Interviewer: How does a nanobody grip a surface that mixes small side chains and exposed backbone with scattered greasy and charged groups? That is the problem at this site on a DUF2793 domain-containing protein from Phenylobacterium.

The target sequence is: MAASTTVFATGSALGVKLGATATSTPAFAALTRFFGNDGHDYLYVKAHGTISSTGTCIIGAAGSASTDSGSAGWTANVPSGAVANQYFFVKRTTLA

The starting nanobody is: QVQLQESGGGLEQPGGSLRLSCATSGVLLSFPKIGWYRQAPGKQRELVATFYILGDIKYADFVEGRFTISRDNAKNTVYLQMNGLRPEDTAVYYCHALDLDFDSPDSSNYWGQGTQVTVSS

The two are predicted to dock like this:
């Protein structure tokens, strides 16, 4: 049951807010994975440049994220977007 | 500095097959995006197929299931198997890699010199 507009992690990471505003101090290691109560996977990533609040992203193996116009399968989930070196969540847009 | 070297282009008949190779001087798995573009005479360069290392494989709509991208991580090489070739597939095919530096905002787009694919009409 979706009780709010905010997505939270489930399972062993229960209660982590997956739509938090981007921060310069990371709360988690880059590429930390969460499963949201909306049924989507999430990753915690570091902005390589400017990221819009729901833009599509490509993700590097070390956890950098950059805007991409293609369909990489990840969408930013970050209120007010992010600037370089800030950390934020991306959402897996397809349930593969 | 990353170098990309394409090979495998040539002349084919309609319905024929070619396999393109792209050898990289860098570690293949370190590229967030690596794949193939093409440019026909008088046209803009367009995506054909690409890996997103932490995402989906993407094919352009015109591929229509005829091409398959694959990779050999041990050889740091990406392949494009092209089957069912048509005259409209005639183009220079380029390998493209994107690199994102984790510790700085620098990014680099790397392109090979290209390999010509010609499909006779």
């Amino acid at each position: 049951m979706a009780a709010s507009t905010t997505v939270f992690a489930t399972g062993s990471a229960l209660g982590v807010k997956l739509g938090a505003t981007a921060t310069s101090t990371p709360a988690f290691a880059a590429l930390t994975r969460f499963f949201g109560n909306d049924g989507h996977d999430y990753l915690y990533v570091k902005a390589h440049g400017t990221i819009s609040s729901t833009g599509t992203c490509i993700i590097g193996a070390a956890g950098s994220a950059s805007t991409d116009s293609g369909s990489a399968g990840w969408t930013a989930n970050v209120p007010s977007g992010a600037v370089a070196n800030q950390y934020f969540f991306v959402k897996r847009t397809t349930l593969a | 500095q990353v170098q990309l070297q394409e090979s495998g282009g040539g002349l084919e008949q309609p319905g024929g097959s070619l396999r393109l190779s792209c050898a990289t001087s860098g570690v293949l798995l370190s590229f967030p995006k690596i794949g193939w573009y093409r440019q026909a005479p008088g046209k803009q360069r367009e995506l054909v197929a690409t890996f997103y290392i932490l995402g989906d494989i993407k094919y352009a709509d015109f591929v229509e299931g005829r091409f398959t991208i694959s990779r050999d991580n041990a050889k740091n090489t990406v392949y494009l198997q092209m089957n069912g070739l048509r005259p409209e597939d005639t183009a220079v095919y380029y390998c493209h890699a994107l690199d994102l530096d984790f510790d700085s905002p620098d990014s680099s787009n790397y392109w090979g010199q290209g390999t010509q694919v010609t499909v006779s009409s």

Designer: Every structure and binding effect here is computed, and none is measured. Numbering runs sequentially along each chain, and residues are the binder's unless called the target's. Each round is compared with the parent sequence, the best design so far.

Interviewer: Is G55H/L100P/D101I beneficial, detrimental or neutral?

Designer: Detrimental, as predicted, with no reliable placement on the target. In the parent, L100 rests against target H48, S64 and S66, and D101's backbone hydrogen-bonds to that histidine. Proline may distort this stretch of CDR3, but no substitution is isolated.

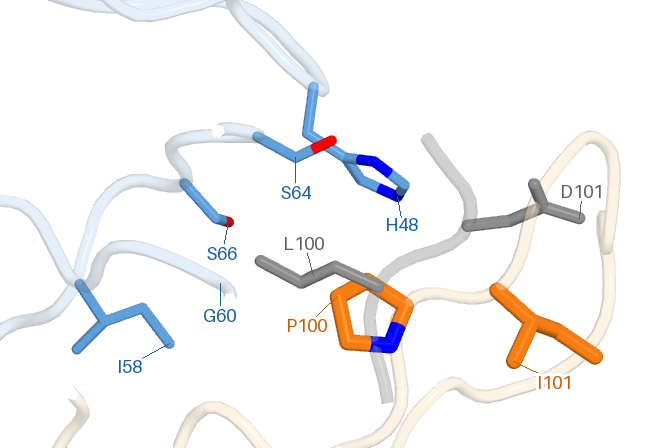
L100P/D101I on the parent's pose near target H48, S64 and S66, with old side chains gray, new ones orange and target residues blue. Dashes in these pictures mark polar contacts in a single prediction; the discussion ignores those that don't recur across predictions.

Interviewer: Could P32A/D56Q cost the binder some grip?

Designer: Yes, the predicted grip loosens and the pose is uncertain. P32 ordinarily meets target G60, while D56 forms a salt bridge with target R92 that neutral glutamine cannot reproduce.

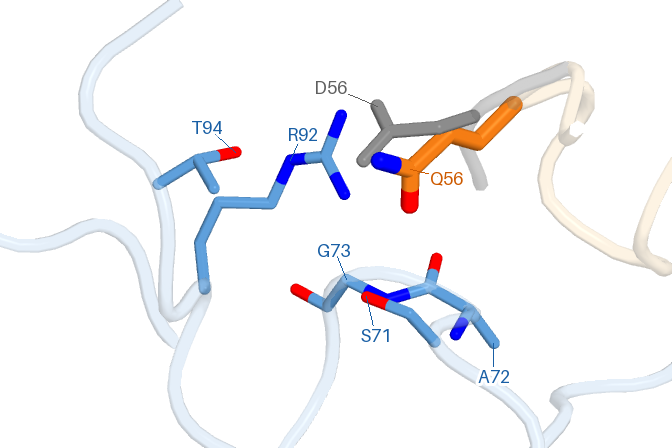
D56Q on the parent's pose, near target A72 and R92.

Interviewer: Is P32M/F102M likely to hurt the interaction?

Designer: Yes, it likely does, and no dependable pose emerges. F102 lies across target A30, K46, A62, G63 and S64. These mostly small residues may suit a flat ring better than flexible methionine, though P32M could also contribute.

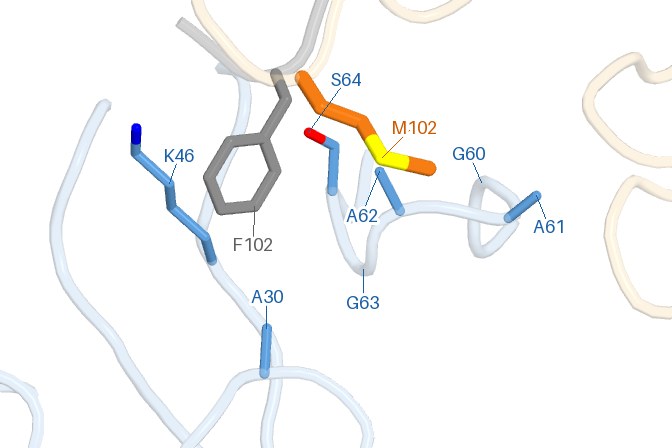
F102M on the parent's pose, near target K46, A62 and S64.

Interviewer: Does G55I/D106E gain affinity?

Designer: No, predicted affinity is about unchanged. G55 only grazes the target, I55 finds no lasting contact, and E106 loses D106's backbone bond to target H48. Added packing on target I58 and S71 may offset this and lost CDR2 backbone bonds. The parent stays.

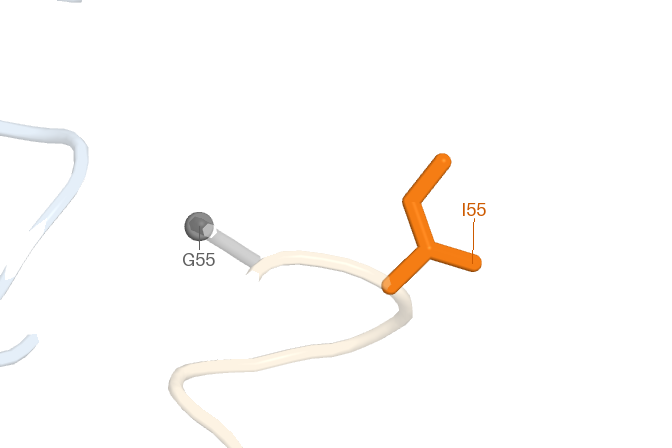
G55I, with the old binder laid onto the new pose and no target residue close enough to draw.

Interviewer: How does L100E/S104D change affinity?

Designer: It probably leaves it about level. E100 still meets target H48 and replaces leucine's packing with hydrogen bonds to target S64 and S66, so this position can accept a polar group. D104 gains a backbone bond to target H48, while D56 loses its own to target A72. The parent stays.

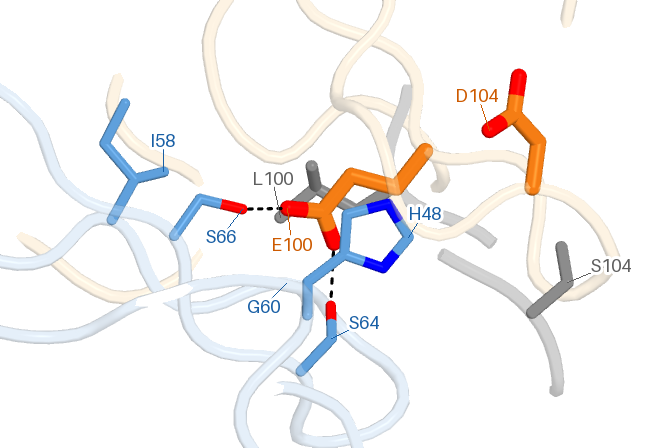
L100E/S104D beside target H48, S64 and S66.

Interviewer: Does L54A/L100Q/S104H reduce affinity?

Designer: Yes, predicted affinity falls, and the placement is unreliable. Alanine removes most of the side chain that L54 sets against target I59, a plausible cost, though the other substitutions cannot be excluded.

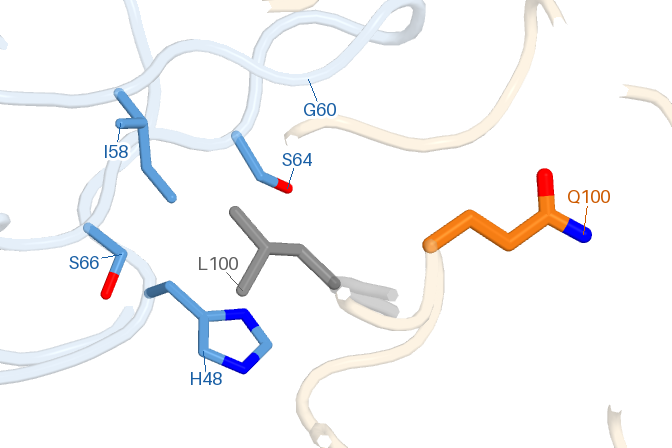
L100Q on the parent's pose, near target H48, S64 and S66.

Interviewer: Which label fits P32H/L100F?

Designer: Detrimental, by prediction. Bulkier rings might crowd the spots where P32 meets target G60 and L100 meets target H48, but without a trustworthy pose that is conjecture.

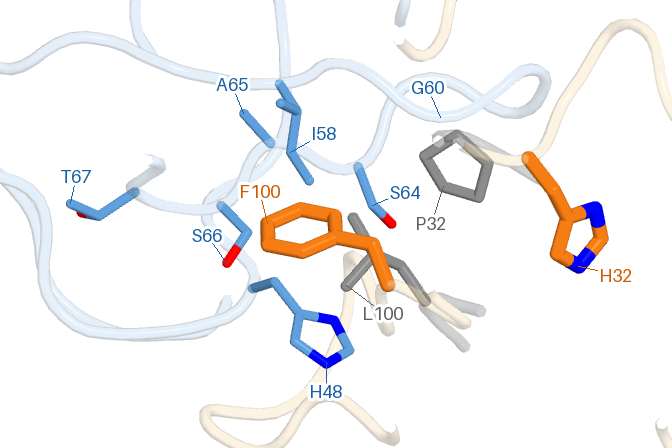
L100F/P32H on the parent's pose, near target H48, I58 and G60.

Interviewer: Could G55S/L98F/L100V weaken the grip?

Designer: Yes, the modelled grip loosens, with no settled pose. G55 and L98 hardly reach the target, while valine shortens the side chain facing target H48. The contacts do not single out a cause.

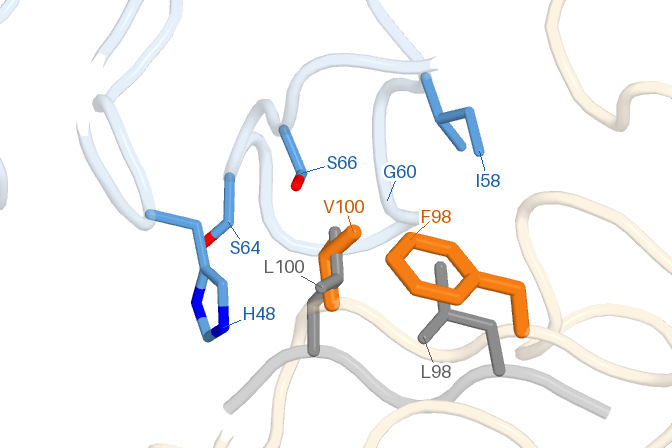
L100V/L98F near target H48, I58 and S66.

Interviewer: Is L54I/L100I likely to hurt?

Designer: No, it is predicted to help. I54 keeps the contact with target I59 and the backbone bond to target W74, and now also nestles against target L31 and W74. Isoleucine's branching may fit this hydrophobic patch better. I100 retains target H48 and S66 but leaves S64. Both substitutions enter the parent sequence.

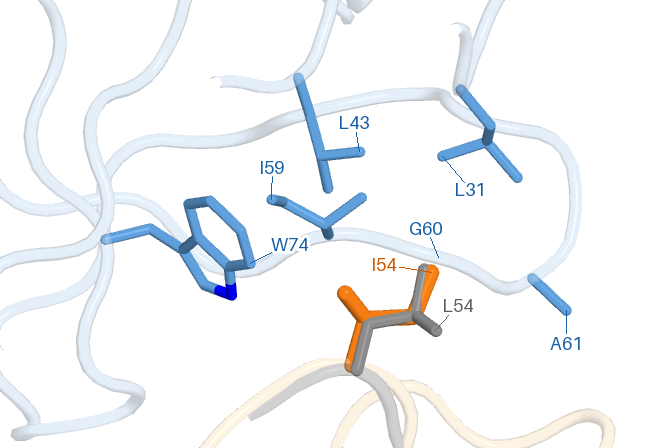
L54I among target L31, I59 and W74.

Interviewer: Does P32A/P105F raise affinity?

Designer: No, predicted affinity drops sharply and the pose becomes uncertain. P32 now touches target I58 and G60, whereas P105 only brushes target H48. Replacing prolines may loosen the loops, but the contacts cannot tell which substitution matters.

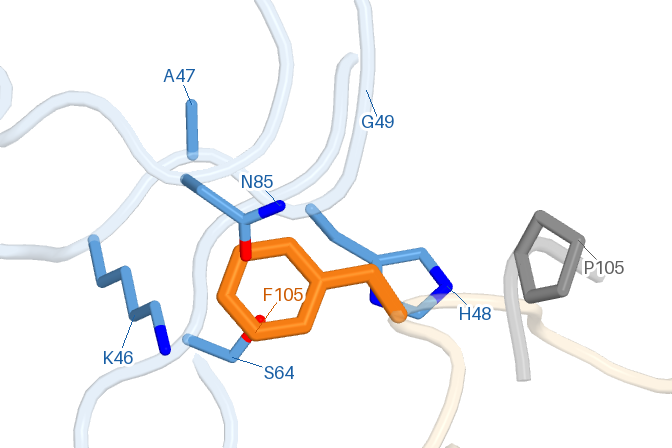
P105F on the parent's pose, near target K46 and H48.

Interviewer: What does I54M/D56L do to affinity?

Designer: It probably lowers it greatly, leaving no convincing pose. Methionine alters the shape in the hydrophobic patch, and leucine removes the charge paired with target R92. Either could be costly.

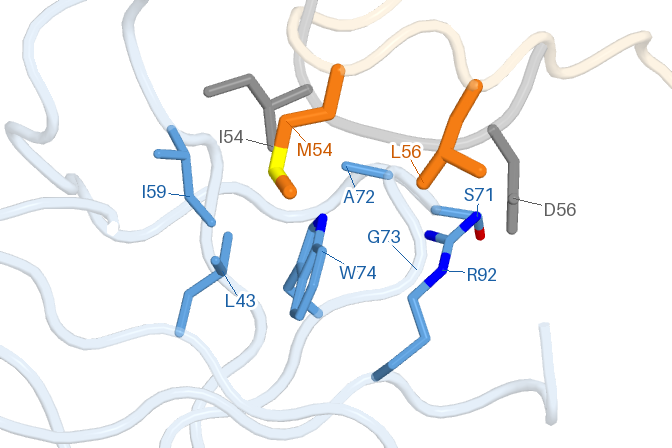
I54M/D56L on the parent's pose, near target I59, W74 and R92.

Interviewer: Does L29S/P32A/D106E reduce affinity?

Designer: No, predicted affinity rises greatly. S29, like leucine, scarcely reaches target A61. A32 keeps target I58 but releases G60, and E106 gains a backbone bond to target H48. I54, I100 and F102 all extend their packing, suggesting that the loops settle better. P32A and D106E appear earlier without a gain, so credit belongs to the combination, which becomes the parent.

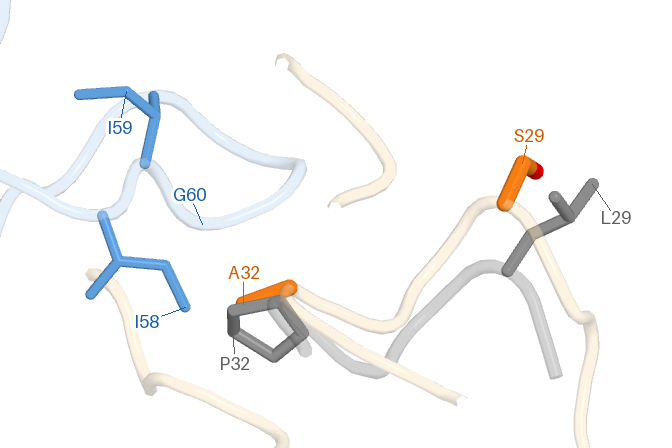
P32A/L29S near target I58, I59 and G60.

Interviewer: How would you label D99E/S107Y?

Designer: Beneficial, as predicted. S107 hardly reaches target H48, whereas Y107 both leans against and hydrogen-bonds to target H48 and S66, as a ring bearing a hydroxyl can. D103 also gains a salt bridge with target K46. Position 99 makes no lasting contact either way, so tyrosine is the likelier contributor. Both carry forward.

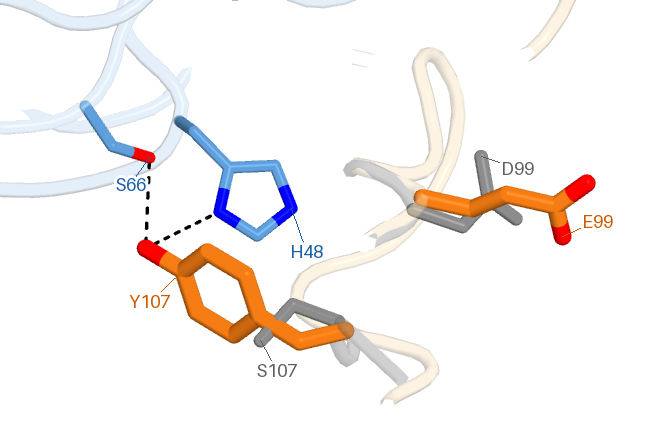
S107Y/D99E with target H48 and S66.

Interviewer: Could Y52E/F102I cost some grip?

Designer: Yes, the predicted grip loosens greatly. E52 trades the ring's packing against target A72 for hydrogen bonds to target S71 and A72. I102 loses target A30 and G63, along with the backbone bond to target K46. The new polar contacts apparently cannot make up for the lost aromatic surfaces.

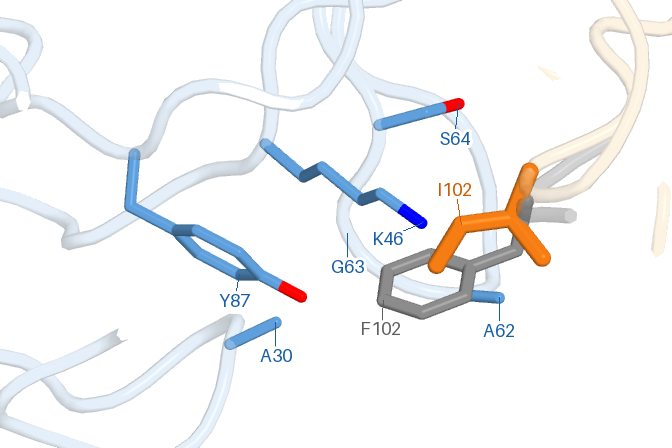
F102I near target A30, K46, A62 and G63.

Interviewer: Is S30T/Y52W/I54Q likely to harm the interaction?

Designer: Yes, the predicted harm is large. T30 stays peripheral and W52 keeps tyrosine's partners, but Q54 stops packing against target W74, and D56 slips away from target A72. A polar amide may suit the hydrophobic patch poorly, or tryptophan may displace CDR2.

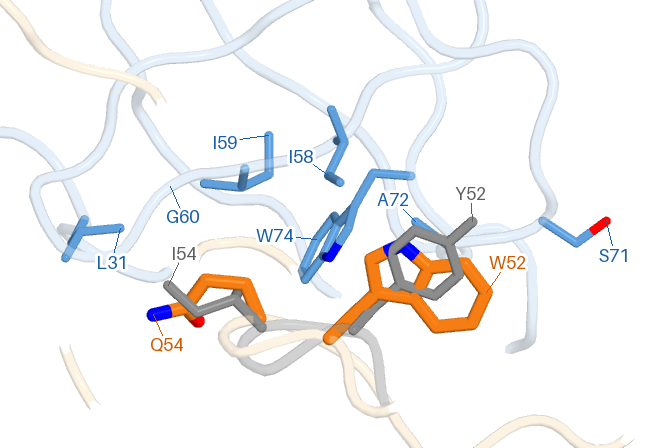
I54Q/Y52W near target L31, I59, A72 and W74.

Interviewer: Is F102L/S104T a gain for affinity?

Designer: No, predicted affinity falls. T104 preserves serine's backbone bond to target H48, but L102 keeps none of phenylalanine's contacts, and D103's salt bridge disappears. This suggests the ring anchors the surrounding loop.

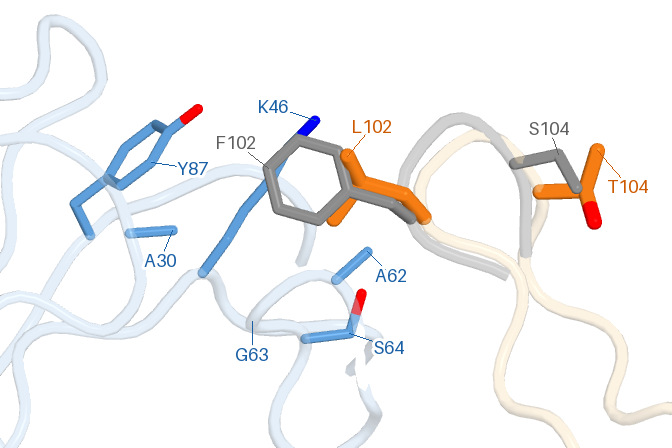
F102L/S104T near target K46, A62 and S64.

Interviewer: How does D56M/Y107L affect affinity?

Designer: It probably lowers it. M56 gives up both target R92 and A72. L107 still touches target H48 but loses target S66 and, lacking a hydroxyl, tyrosine's hydrogen bonds. Both losses plausibly matter.

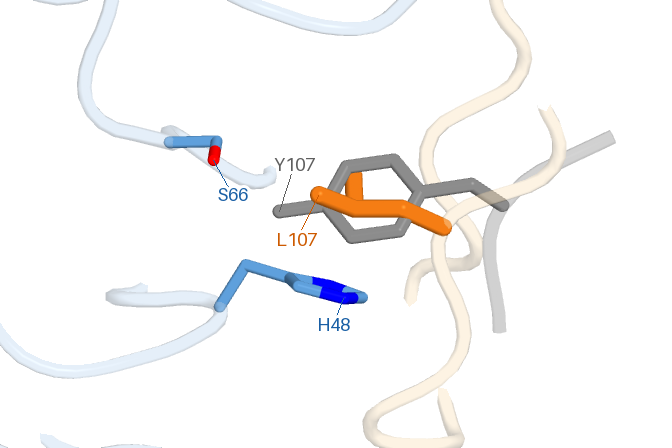
Y107L beside target H48 and S66.

Interviewer: Does Y52W/I54Y/D101V lower affinity?

Designer: Yes, predicted affinity falls steeply. Y54 reaches further, to target G60 and A61, and W52 keeps tyrosine's partners. Yet D56 leaves target A72, and V101 loses the backbone bonds to target H48 and S64. The larger rings may shift the loops out of position, so touching more is no guarantee.

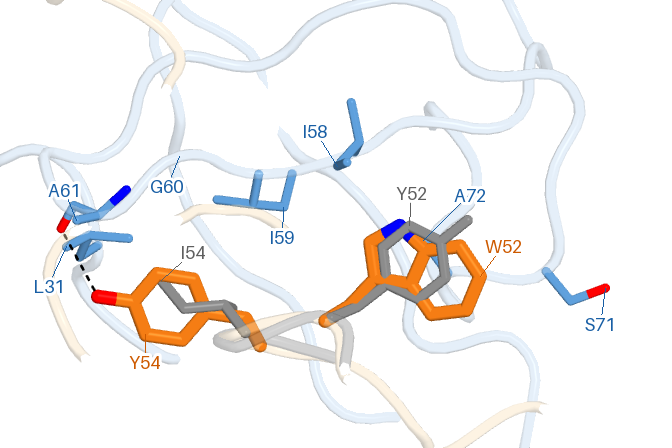
I54Y/Y52W near target L31, I58, A61 and A72.

Interviewer: Is A32P/G55D beneficial, detrimental or neutral?

Designer: Strongly detrimental in the prediction, with no credible pose. A32 sits against target I58, and G55 skims target A72, W74 and R92. Restoring proline or replacing glycine could strain a loop, but the contacts do not settle it.

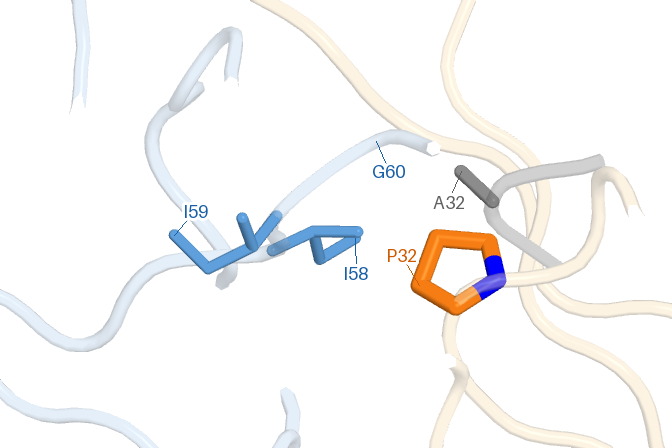
A32P on the parent's pose, near target I58, I59 and G60.

Interviewer: Which design is best overall?

Designer: The one carrying L29S/P32A/L54I/D99E/L100I/D106E/S107Y. It has a confidently modelled interface and is predicted to bind far better than the start.

Its sequence is: QVQLQESGGGLEQPGGSLRLSCATSGVLSSFAKIGWYRQAPGKQRELVATFYIIGDIKYADFVEGRFTISRDNAKNTVYLQMNGLRPEDTAVYYCHALEIDFDSPEYSNYWGQGTQVTVSS

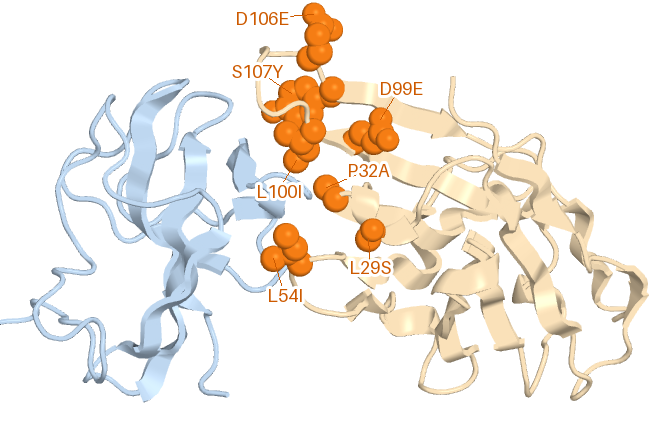
The final complex, with the target pale blue, the binder pale orange and side chains that differ from the start as orange spheres.

Interviewer: What does this target want from a binder?

Designer: In CDR2, the predictions favor Y52 over target I58, S71 and A72, a branched hydrophobe like I54 against target L31, I59 and W74, and acidic D56 opposite target R92. Small A32 in CDR1 suits target I58, at least alongside S29 and E106.

In CDR3, they favor F102's flat ring on the patch around target A62, D103 paired with target K46, and Y107's ring and hydroxyl at target H48 and S66. I100 adds packing, while the backbones of D101, S104 and E106 hydrogen-bond to target H48.

They disfavor designs that lose the ring at 102 or the charge at 56, replace Y52, or put alanine, methionine, glutamine or tyrosine at 54. Because substitutions always come in groups, these preferences remain inferences.